# Nanobody variants against a glycosyl hydrolase 115 C-terminal domain-containing protein

The target is a glycosyl hydrolase 115 C-terminal domain-containing protein from Clostridiaceae: MDVAIKFPICNIIACEDIAINSEQKMYICNPFTGSSGKIMKRFFTYTVIQGIPNGEQIFKIQLLDSGNKLVKQTDETKVKVEENLIRAKTQWTNIMFQQSGEHSLRVLLKCNNFFEVIGSSNLYIK

The binder is a nanobody, and the first parent sequence is: QVQLVETGGGLVQPGGSLRLSCTASGFTVSSYSMTWYRQAPGKQRELVAVISKFDGSTNYTDSVRGRFTISRDNTKNMVYLQMNSLKPEDTAVYYCNVFLNTSWGQGTQVTVSS

Modelled complex:
């Protein structure tokens, strides 16, 4: 019998841009799952975390190469969570990939004094 | 029914070792990030160790790093906490849980005293 255990649901996607129009409507522009080049001057990730406890939460995002080595990570982001939800736009600039293959974007949540991965998305670099 | 049953606690002298076991039923431990927490009398429950569902990596609170090891046995559906070099400040009720789950079992008492 399957048992419903509540674990946060975390989705992260890479895209070329995130735009907000005059009606505060958000557009995720040209989402992608890879790059044909090893230099990306600018891109964005959009992250949605559902089922996270309310109150102060701290998260960060890591980009790892195909050998699970850190390419780049964000600073820690402090968010006051309401309605068990985080929505976050993150800009990445001047990313130089040293390896080809399956890279990963990992979202980490701080618990006490250490970080736990709560979601991941792949990014293939040719 | 989901259940987590902690065993292996007891009375031990400083510098001693204990191995705690967590038997899970109703779900597969490898499908979740699994944790050990502890609660000393009059204190808030604190996270001690975690083993990640994503890659099996482990992490620990600073006060136990190097002394405690979390592990899992997927064939037995169990999670363990090996506690070495125990100190009086490790005295607490220890709880196994799924990361961020808010339902707790009875725990197992660890008492470290001279």
């Amino acid at each position: 019998m399957d048992v419903a255990i509540k674990f946060p649901i975390c989705n992260i996607i890479a895209c070329e841009d995130i735009a907000i129009n005059s009606e505060q409507k958000m557009y995720i522009c040209n989402p992608f799952t890879g790059s044909s080049g090893k230099i990306m001057k600018r891109f964005f990730t959009y992250t949605v975390i559902q089922g996270i406890p309310n109150g102060e939460q701290i998260f960060k995002i890591q980009l790892l190469d195909s050998g699970n080595k850190l390419v780049k990570q964000t600073d820690e982001t402090k968010v006051k969570v309401e309605e068990n939800l985080i929505r976050a736009k993150t800009q990445w600039t001047n990313i130089m990939f040293q390896q080809s293959g399956e890279h990963s974007l990992r979202v980490l949540l701080k618990c006490n004094n250490f970080f736990e991965v709560i979601g991941s998305s792949n990014l293939y670099i040719k | 029914q989901v259940q987590l049953v902690e065993t292996g606690g007891g009375l031990v002298q400083p510098g001693g070792s204990l191995r705690l076991s967590c038997t899970a039923s109703g779900f597969t431990v490898s499908s979740y990030s699994m944790t050990w927490y502890r609660q000393a009398p009059g204190k808030q429950r604190e996270l001690v160790a975690v083993i990640s569902k994503f890659d099996g990596s482990t992490n620990y609170t600073d006060s136990v790093r190097g002394r405690f090891t979390i592990s899992r046995d997927n064939t037995k559906n169990m999670v363990y906490l090996q506690m070495n070099s125990l100190k009086p400040e490790d005295t607490a009720v220890y709880y196994c849980n799924v990361f961020l789950n808010t339902s707790w079992g009875q725990g197992t008492q660890v008492t470290v005293s001279s």

Binder residues are numbered sequentially along the chain, not by an antibody scheme. Structures and outcomes alike are computed, not measured, so real binding could turn out differently.

## The site

The target offers two kinds of surface. One is a set of strands carrying R106, L109, K110, C111, F114, E116, V117, I118 and G119. The other is made of loops: the N-terminal stretch from M1 to P8, plus I52, P53 and N112. Much of this is hydrophobic, with charge at K6, R106, K110 and E116.

In the starting model, the nanobody's CDR3 reaches across both surfaces. V98 sits against I5, F99 lies among F7, L109, C111 and E116, and L100 fits against P8 and P53. From CDR2, V50 and N59 meet F114, K53 rests on F7, F54 covers F7, V117, I118 and G119, and D55 forms a salt bridge with R106. CDR1 supplies F27 and Y32 against I5, and S33, which hydrogen-bonds to E116. Two framework residues join in: V2 at I5, and L47 at C111, N112 and F114.

## S52Y

The short version for S52Y: likely worse binding. The parent sequence stays as it is. S52 is a CDR2 residue that makes only marginal contact with the target's E116 in the parent model. Tyrosine puts a large aromatic ring in place of a very small polar side chain, and the model does not settle on a reliable position for it. The likeliest reason is size: there may be little spare room beside E116.

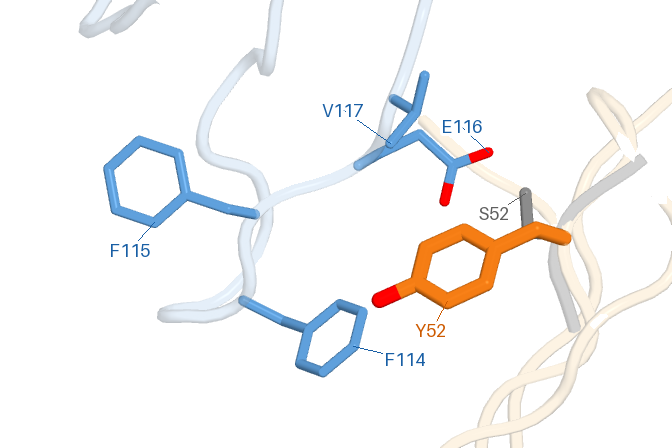
Close-up of S52Y, with the old side chain in gray, the new one in orange and target residues F114, F115, E116 and V117 in blue. Here and below, any dashes link polar atoms that lie close in one sampled model; the discussion ignores those that don't recur across predictions.

## K53E

Against the target, the K53E variant is predicted to perform worse than the parent sequence, which is kept. K53, the next residue along CDR2, lays its side chain against the target's F7. Glutamate reverses the charge and is shorter, and its placement is uncertain in the model. A plausible reading is that a carboxylate is a poorer neighbor for the phenylalanine ring than lysine's long hydrocarbon chain.

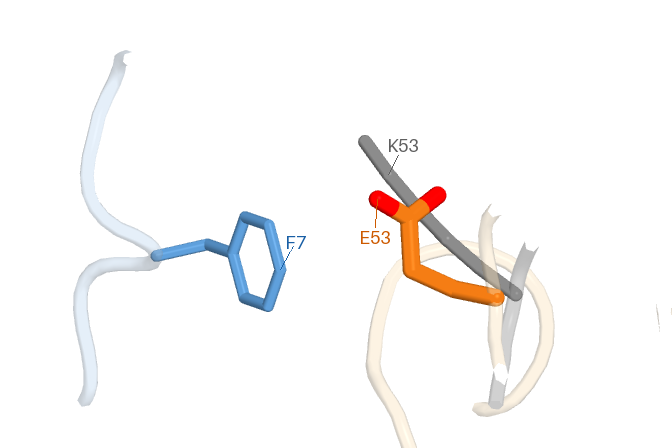
Close-up of K53E beside target residue F7.

## Y32M/L100V

Carrying Y32M/L100V, the complex with the target is modelled as less stable than with the parent sequence, so neither mutation is kept. In the parent, Y32 in CDR1 touches the target's I5, while L100 in CDR3 sits against P8 and P53. Methionine gives up the tyrosine's ring and hydroxyl, and valine is shorter than leucine. Neither new side chain is placed with confidence. Lost hydrophobic reach at position 100 may contribute, but the two changes come together and their effects cannot be separated.

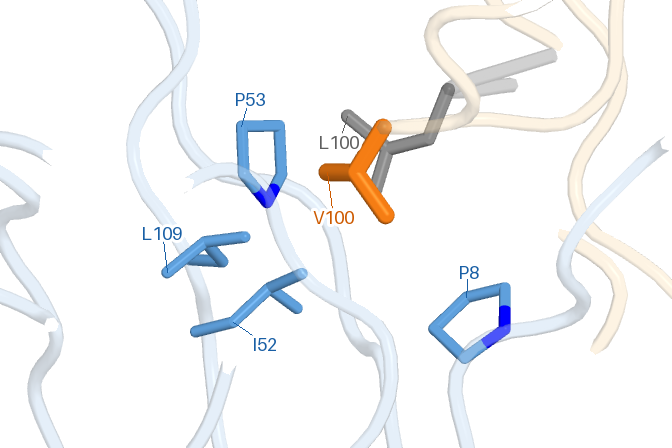
Close-up of L100V with target residues P8, I52, P53 and L109.

## V50I

When V50I is applied, contact with the target should strengthen, and I50 is carried forward in a new parent sequence. V50 is a CDR2 residue facing the target's F114. Isoleucine keeps the branched, greasy character but is one carbon larger, and it now reaches E116 as well as F114. The extra hydrophobic surface probably helps. The gain has a cost elsewhere, since the model no longer shows K53 against F7 or the salt bridge from D55 to R106. The improvement is predicted despite those losses.

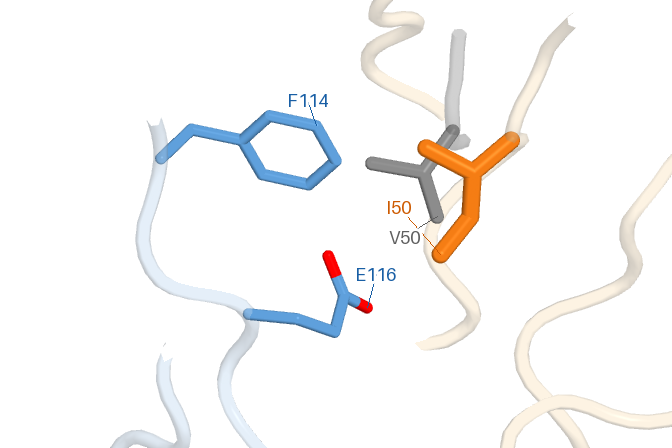
Close-up of V50I with target residues F114 and E116.

## S52T/F54I

The S52T/F54I variant — a drop; it is expected to bind the target far worse. The parent sequence with I50 remains. In that parent, S52 now hydrogen-bonds to the target's E116, and F54 lies over V117, I118 and G119. Threonine keeps the hydroxyl but adds a methyl group, while isoleucine replaces a broad aromatic ring with a smaller aliphatic side chain. The model is unsure of both. Crowding at position 52 or lost coverage at position 54 could each be responsible, and this variant alone cannot say which.

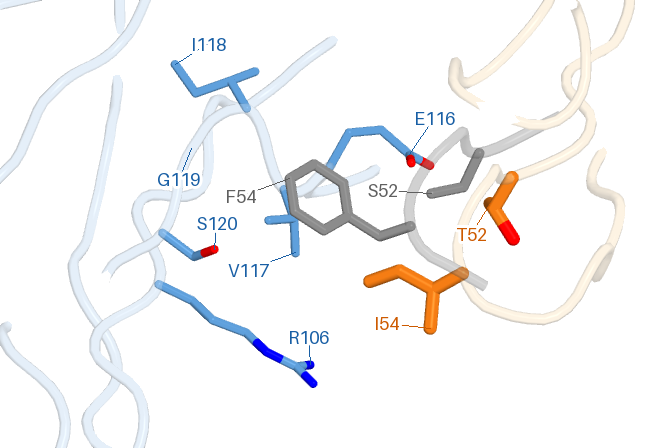
Close-up of S52T and F54I with target residues R106, E116, V117, I118, G119 and S120.

## Y32D/L100S

The short version for Y32D/L100S: likely much worse binding, and the parent sequence is unchanged. Here Y32 rests on the target's F7, and L100 contacts P8, P53 and L109. Both mutations put polar groups where hydrophobic contact had been, a negative charge in CDR1 and a small hydroxyl in CDR3, and neither residue is confidently placed. That loss of hydrophobicity is the probable cause, though the share owed to each mutation is unknown.

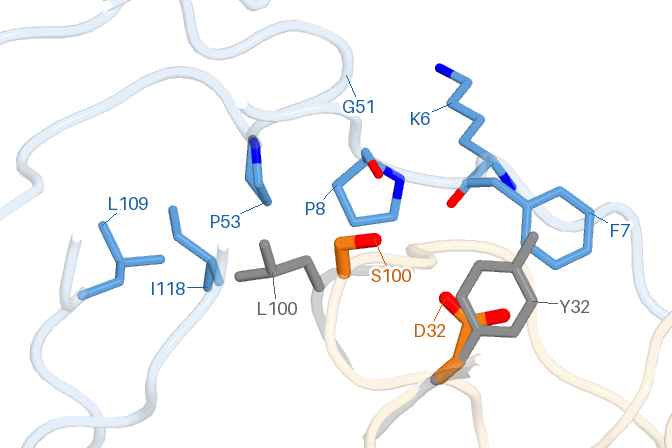
Close-up of L100S and Y32D, laid onto the earlier design's pose, with target residues K6, F7, P8, G51, P53, L109 and I118.

## N101D

Against the target, the N101D variant is predicted to perform far worse than the parent sequence, so N101 stays. This CDR3 asparagine packs against the target's I5, and its side chain hydrogen-bonds to the backbone of K6. Aspartate is almost the same size, but it exchanges a neutral amide for a negative charge, and the model cannot place it dependably. Because the shape barely changes, the likely problem is chemical: the carboxylate may be unable to keep the amide's hydrogen bond.

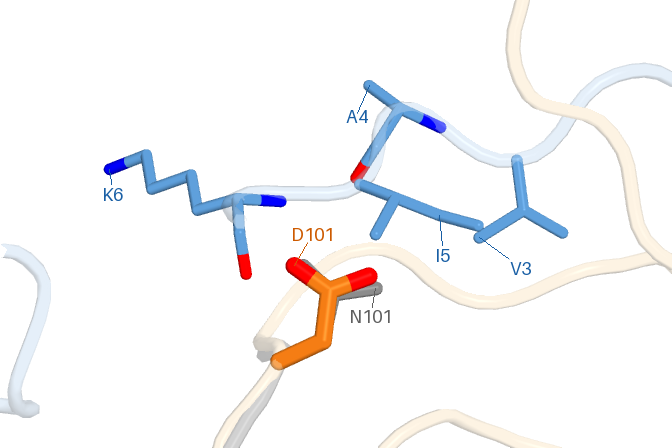
Close-up of N101D, laid onto the earlier design's pose, with target residues V3, A4, I5 and K6.

## L100I

Carrying L100I, the complex with the target appears about as stable as the parent in the model, and the parent sequence keeps its leucine. L100 touches the target's P8, P53 and L109. Isoleucine retains all three contacts and adds I52. The two side chains are isomers of equal hydrophobic bulk, which probably explains the near-tie. The additional neighbor brings no predicted benefit by itself.

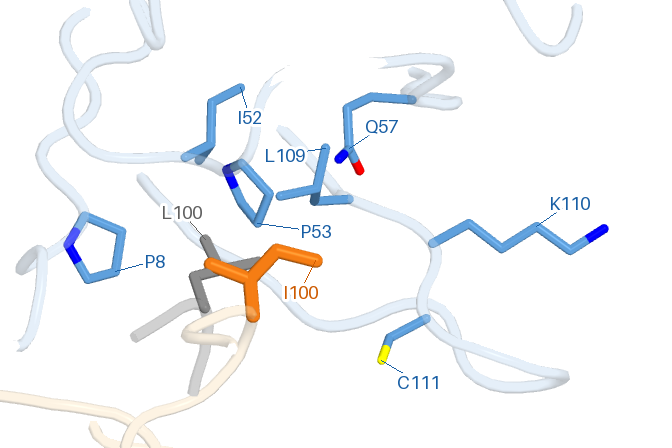
Close-up of L100I with target residues P8, I52, P53, Q57, L109, K110 and C111.

## I50V/L100F

When I50V/L100F is applied, contact with the target should weaken greatly, so the parent sequence holds. The first mutation undoes the earlier gain at position 50, where I50 meets the target's F114 and E116. The second puts a bulky aromatic ring where L100 sits among P8, P53 and L109. Neither side chain has a trustworthy position. A side chain too small at one site and too large at the other would fit the result, but the pair does not reveal which matters more.

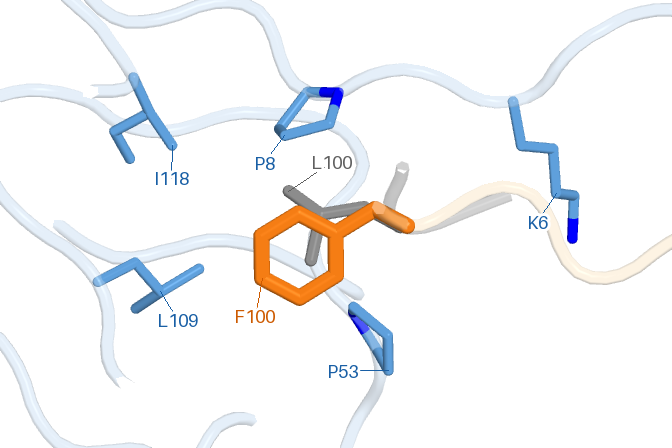
Close-up of L100F with target residues K6, P8, P53, L109 and I118.

## F54I/L100P

The F54I/L100P variant — a keeper; it is predicted to bind the target better. Both mutations enter the new parent sequence, alongside I50. In CDR2, I54 keeps only V117 of the three target residues F54 had touched. In CDR3, P100 holds P8, P53 and L109 and adds I52. Nearby, Y32 gains contact with P8, and K53 now packs on I118 and hydrogen-bonds to its backbone. Proline is compact, hydrophobic and rigid, which may suit this spot, but the credit belongs to the pair.

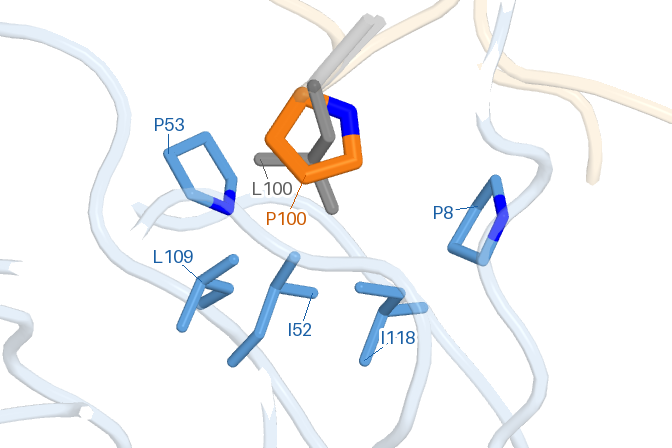
Close-up of L100P with target residues P8, I52, P53, L109 and I118.

## S52K

The short version for S52K: likely much worse binding, and serine is retained. S52 hydrogen-bonds to the target's E116. A lysine there would bring a positive charge toward a negative one, which looks attractive on paper, yet the model finds no dependable position for it. The long side chain probably needs more room than serine's place allows, so charge matching does not rescue it.

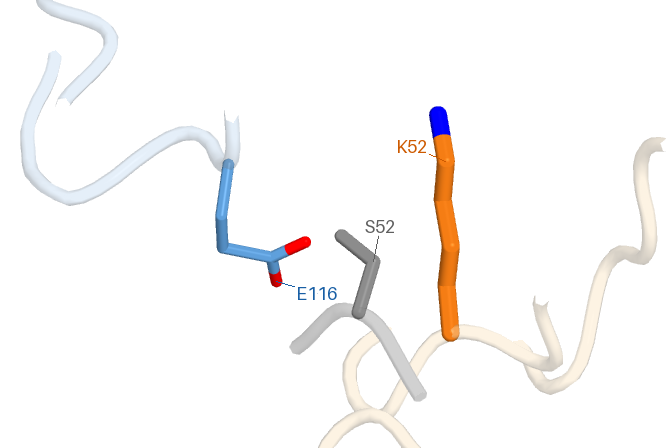
Close-up of S52K with target residue E116.

## S33K/T102G

Against the target, the S33K/T102G variant is predicted to perform far worse than the parent sequence, and neither mutation is kept. S33 in CDR1 both packs against and hydrogen-bonds to the target's E116, while T102 in CDR3 rests on P53. Lysine again offers E116 an opposite charge at the price of much greater length, and glycine removes the threonine side chain altogether. Both positions become uncertain. Bulk at 33 and lost contact at 102 are each reasonable suspects, and the variant does not separate them.

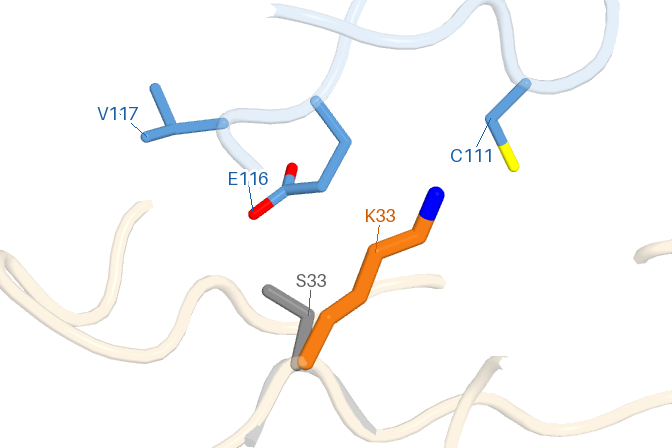
Close-up of S33K, laid onto the earlier design's pose, with target residues C111, E116 and V117.

## K53W

Carrying K53W, the complex with the target is modelled as more stable than the parent, so W53 joins I50, I54 and P100 in the new parent sequence. K53 had been packing on the target's I118 and hydrogen-bonding to its backbone. W53 moves that role to V117: its side chain hydrogen-bonds to the V117 backbone and packs on V117 and G119. Next to it, I54 gains contact with R106. Tryptophan combines a broad hydrophobic surface with a hydrogen-bonding group, which likely suits this strand.

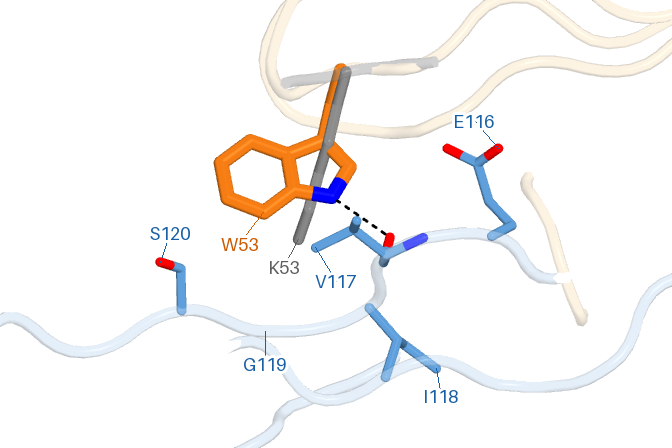
Close-up of K53W with target residues E116, V117, I118, G119 and S120.

## I50V

When I50V is applied, contact with the target should weaken sharply, and isoleucine stays. This is the single-residue reversal, now tested without a partner. I50 packs on the target's F114 and E116, and the shorter valine is not confidently positioned. The loss of one carbon's worth of hydrophobic contact is the probable reason, in keeping with the gain predicted when V50 first became isoleucine.

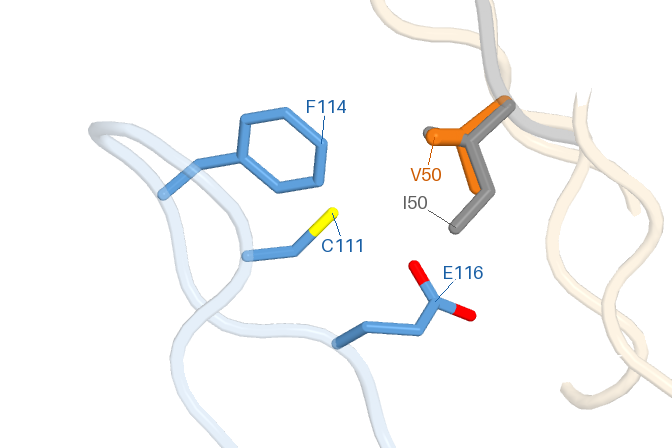
Close-up of I50V, laid onto the earlier design's pose, with target residues C111, F114 and E116.

## F27I

The F27I variant — a drop; it is predicted to bind the target far worse, and F27 stays. This CDR1 residue packs on the target's F7, and isoleucine still does. The visible damage is in CDR3, where V98 and N101 lose their contacts with I5, and N101 also loses its hydrogen bond to the K6 backbone. The smaller, non-aromatic side chain may support this corner of the interface less well.

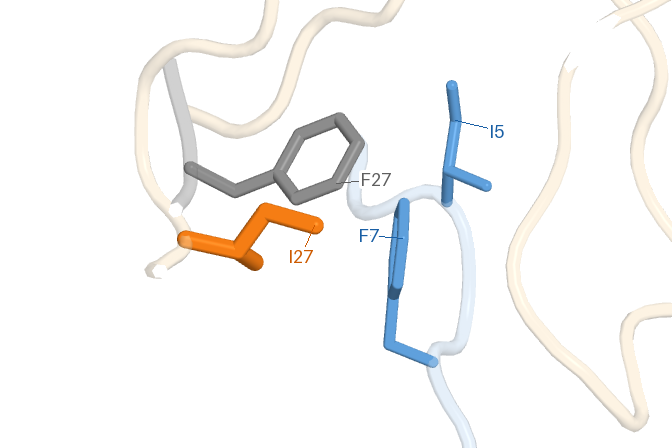
Close-up of F27I with target residues I5 and F7.

## P100G

The short version for P100G: likely much worse binding, so the parent sequence keeps proline. P100 contacts the target's P8, I52, P53, L109 and I118. Glycine has no side chain to offer any of them, and it makes the loop more flexible. The model no longer gives the residue a confident position, and the lost hydrophobic contact is probably the main reason.

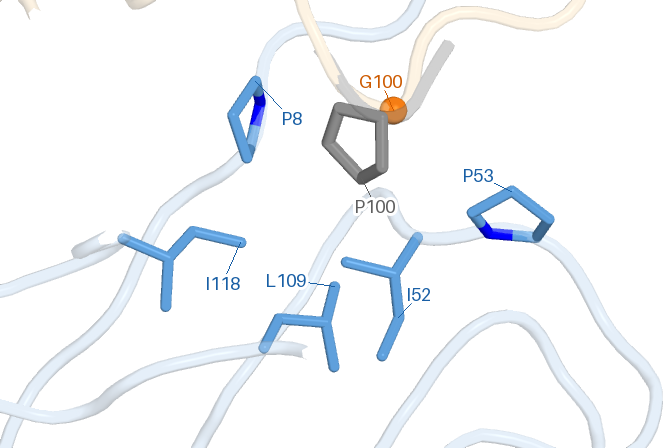
Close-up of P100G, laid onto the earlier design's pose, with target residues P8, I52, P53, L109 and I118.

## I50F

Against the target, the I50F variant is predicted to perform far worse than the parent sequence, and I50 remains. Isoleucine sits against the target's F114 and E116. A phenylalanine might seem a natural partner for F114, but its position is unreliable in the model. The ring is probably too large for the space isoleucine fills.

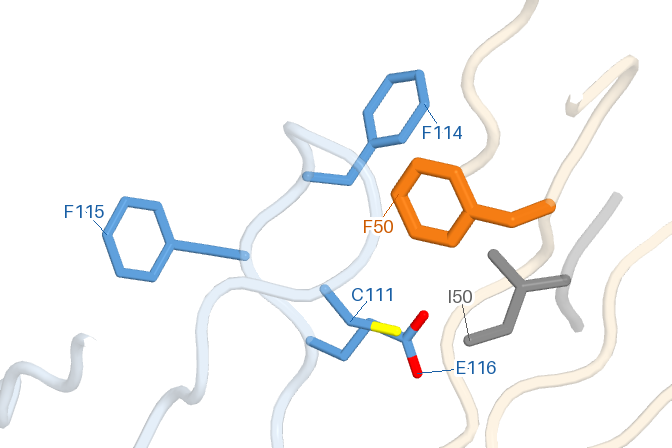
Close-up of I50F with target residues C111, F114, F115 and E116.

## The final design

The best design overall is the K53W variant, which differs from the start by V50I, K53W, F54I and L100P: QVQLVETGGGLVQPGGSLRLSCTASGFTVSSYSMTWYRQAPGKQRELVAIISWIDGSTNYTDSVRGRFTISRDNTKNMVYLQMNSLKPEDTAVYYCNVFPNTSWGQGTQVTVSS

It is predicted to bind far better than the starting nanobody, and its modelled interface is confident. Beyond the mutated positions, S103 hydrogen-bonds to the target's A4 backbone, and the framework residues V2, L4, L47 and Q106 add contacts around the edge.

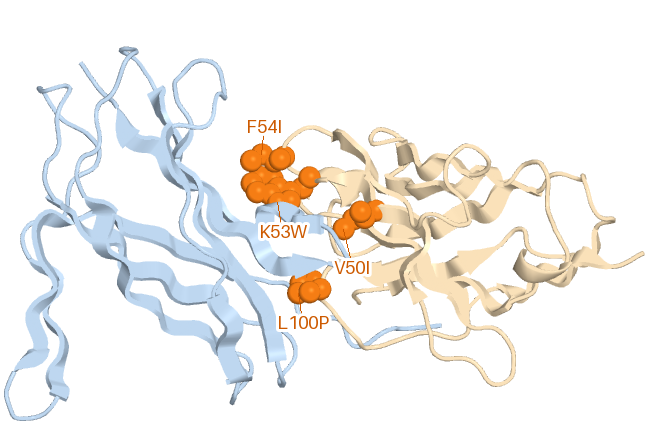
The whole final complex, with the target in pale blue, the binder in pale orange and the side chains that differ from the start as orange spheres.

## What this target wants from a binder

The predictions favor a hydrophobic binder surface with a few well-placed polar groups. Position 50, facing F114 and E116, is the most clearly defined: isoleucine is preferred, valine is too small and phenylalanine apparently too large. Position 100, among P8, I52, P53 and L109, favors compact hydrophobic side chains. Leucine and isoleucine are nearly equal there, proline is part of a winning pair, and glycine fails alone. Valine, serine and phenylalanine appear only in losing pairs, so the case against them is weaker.

At position 53, tryptophan is favored along V117 and G119, and glutamate is disfavored. Position 54 accepts isoleucine in one pair but not in another, so its own effect stays open. F27 should remain aromatic as far as the one substitution shows, and N101 should keep its amide near I5 and K6.

Near E116, the predictions favor keeping serine at positions 33 and 52. Tyrosine and lysine each fail alone at 52, while threonine at 52 and lysine at 33 were tried only in losing pairs. The broader caution is that an opposite charge does not make up for a side chain that may not fit.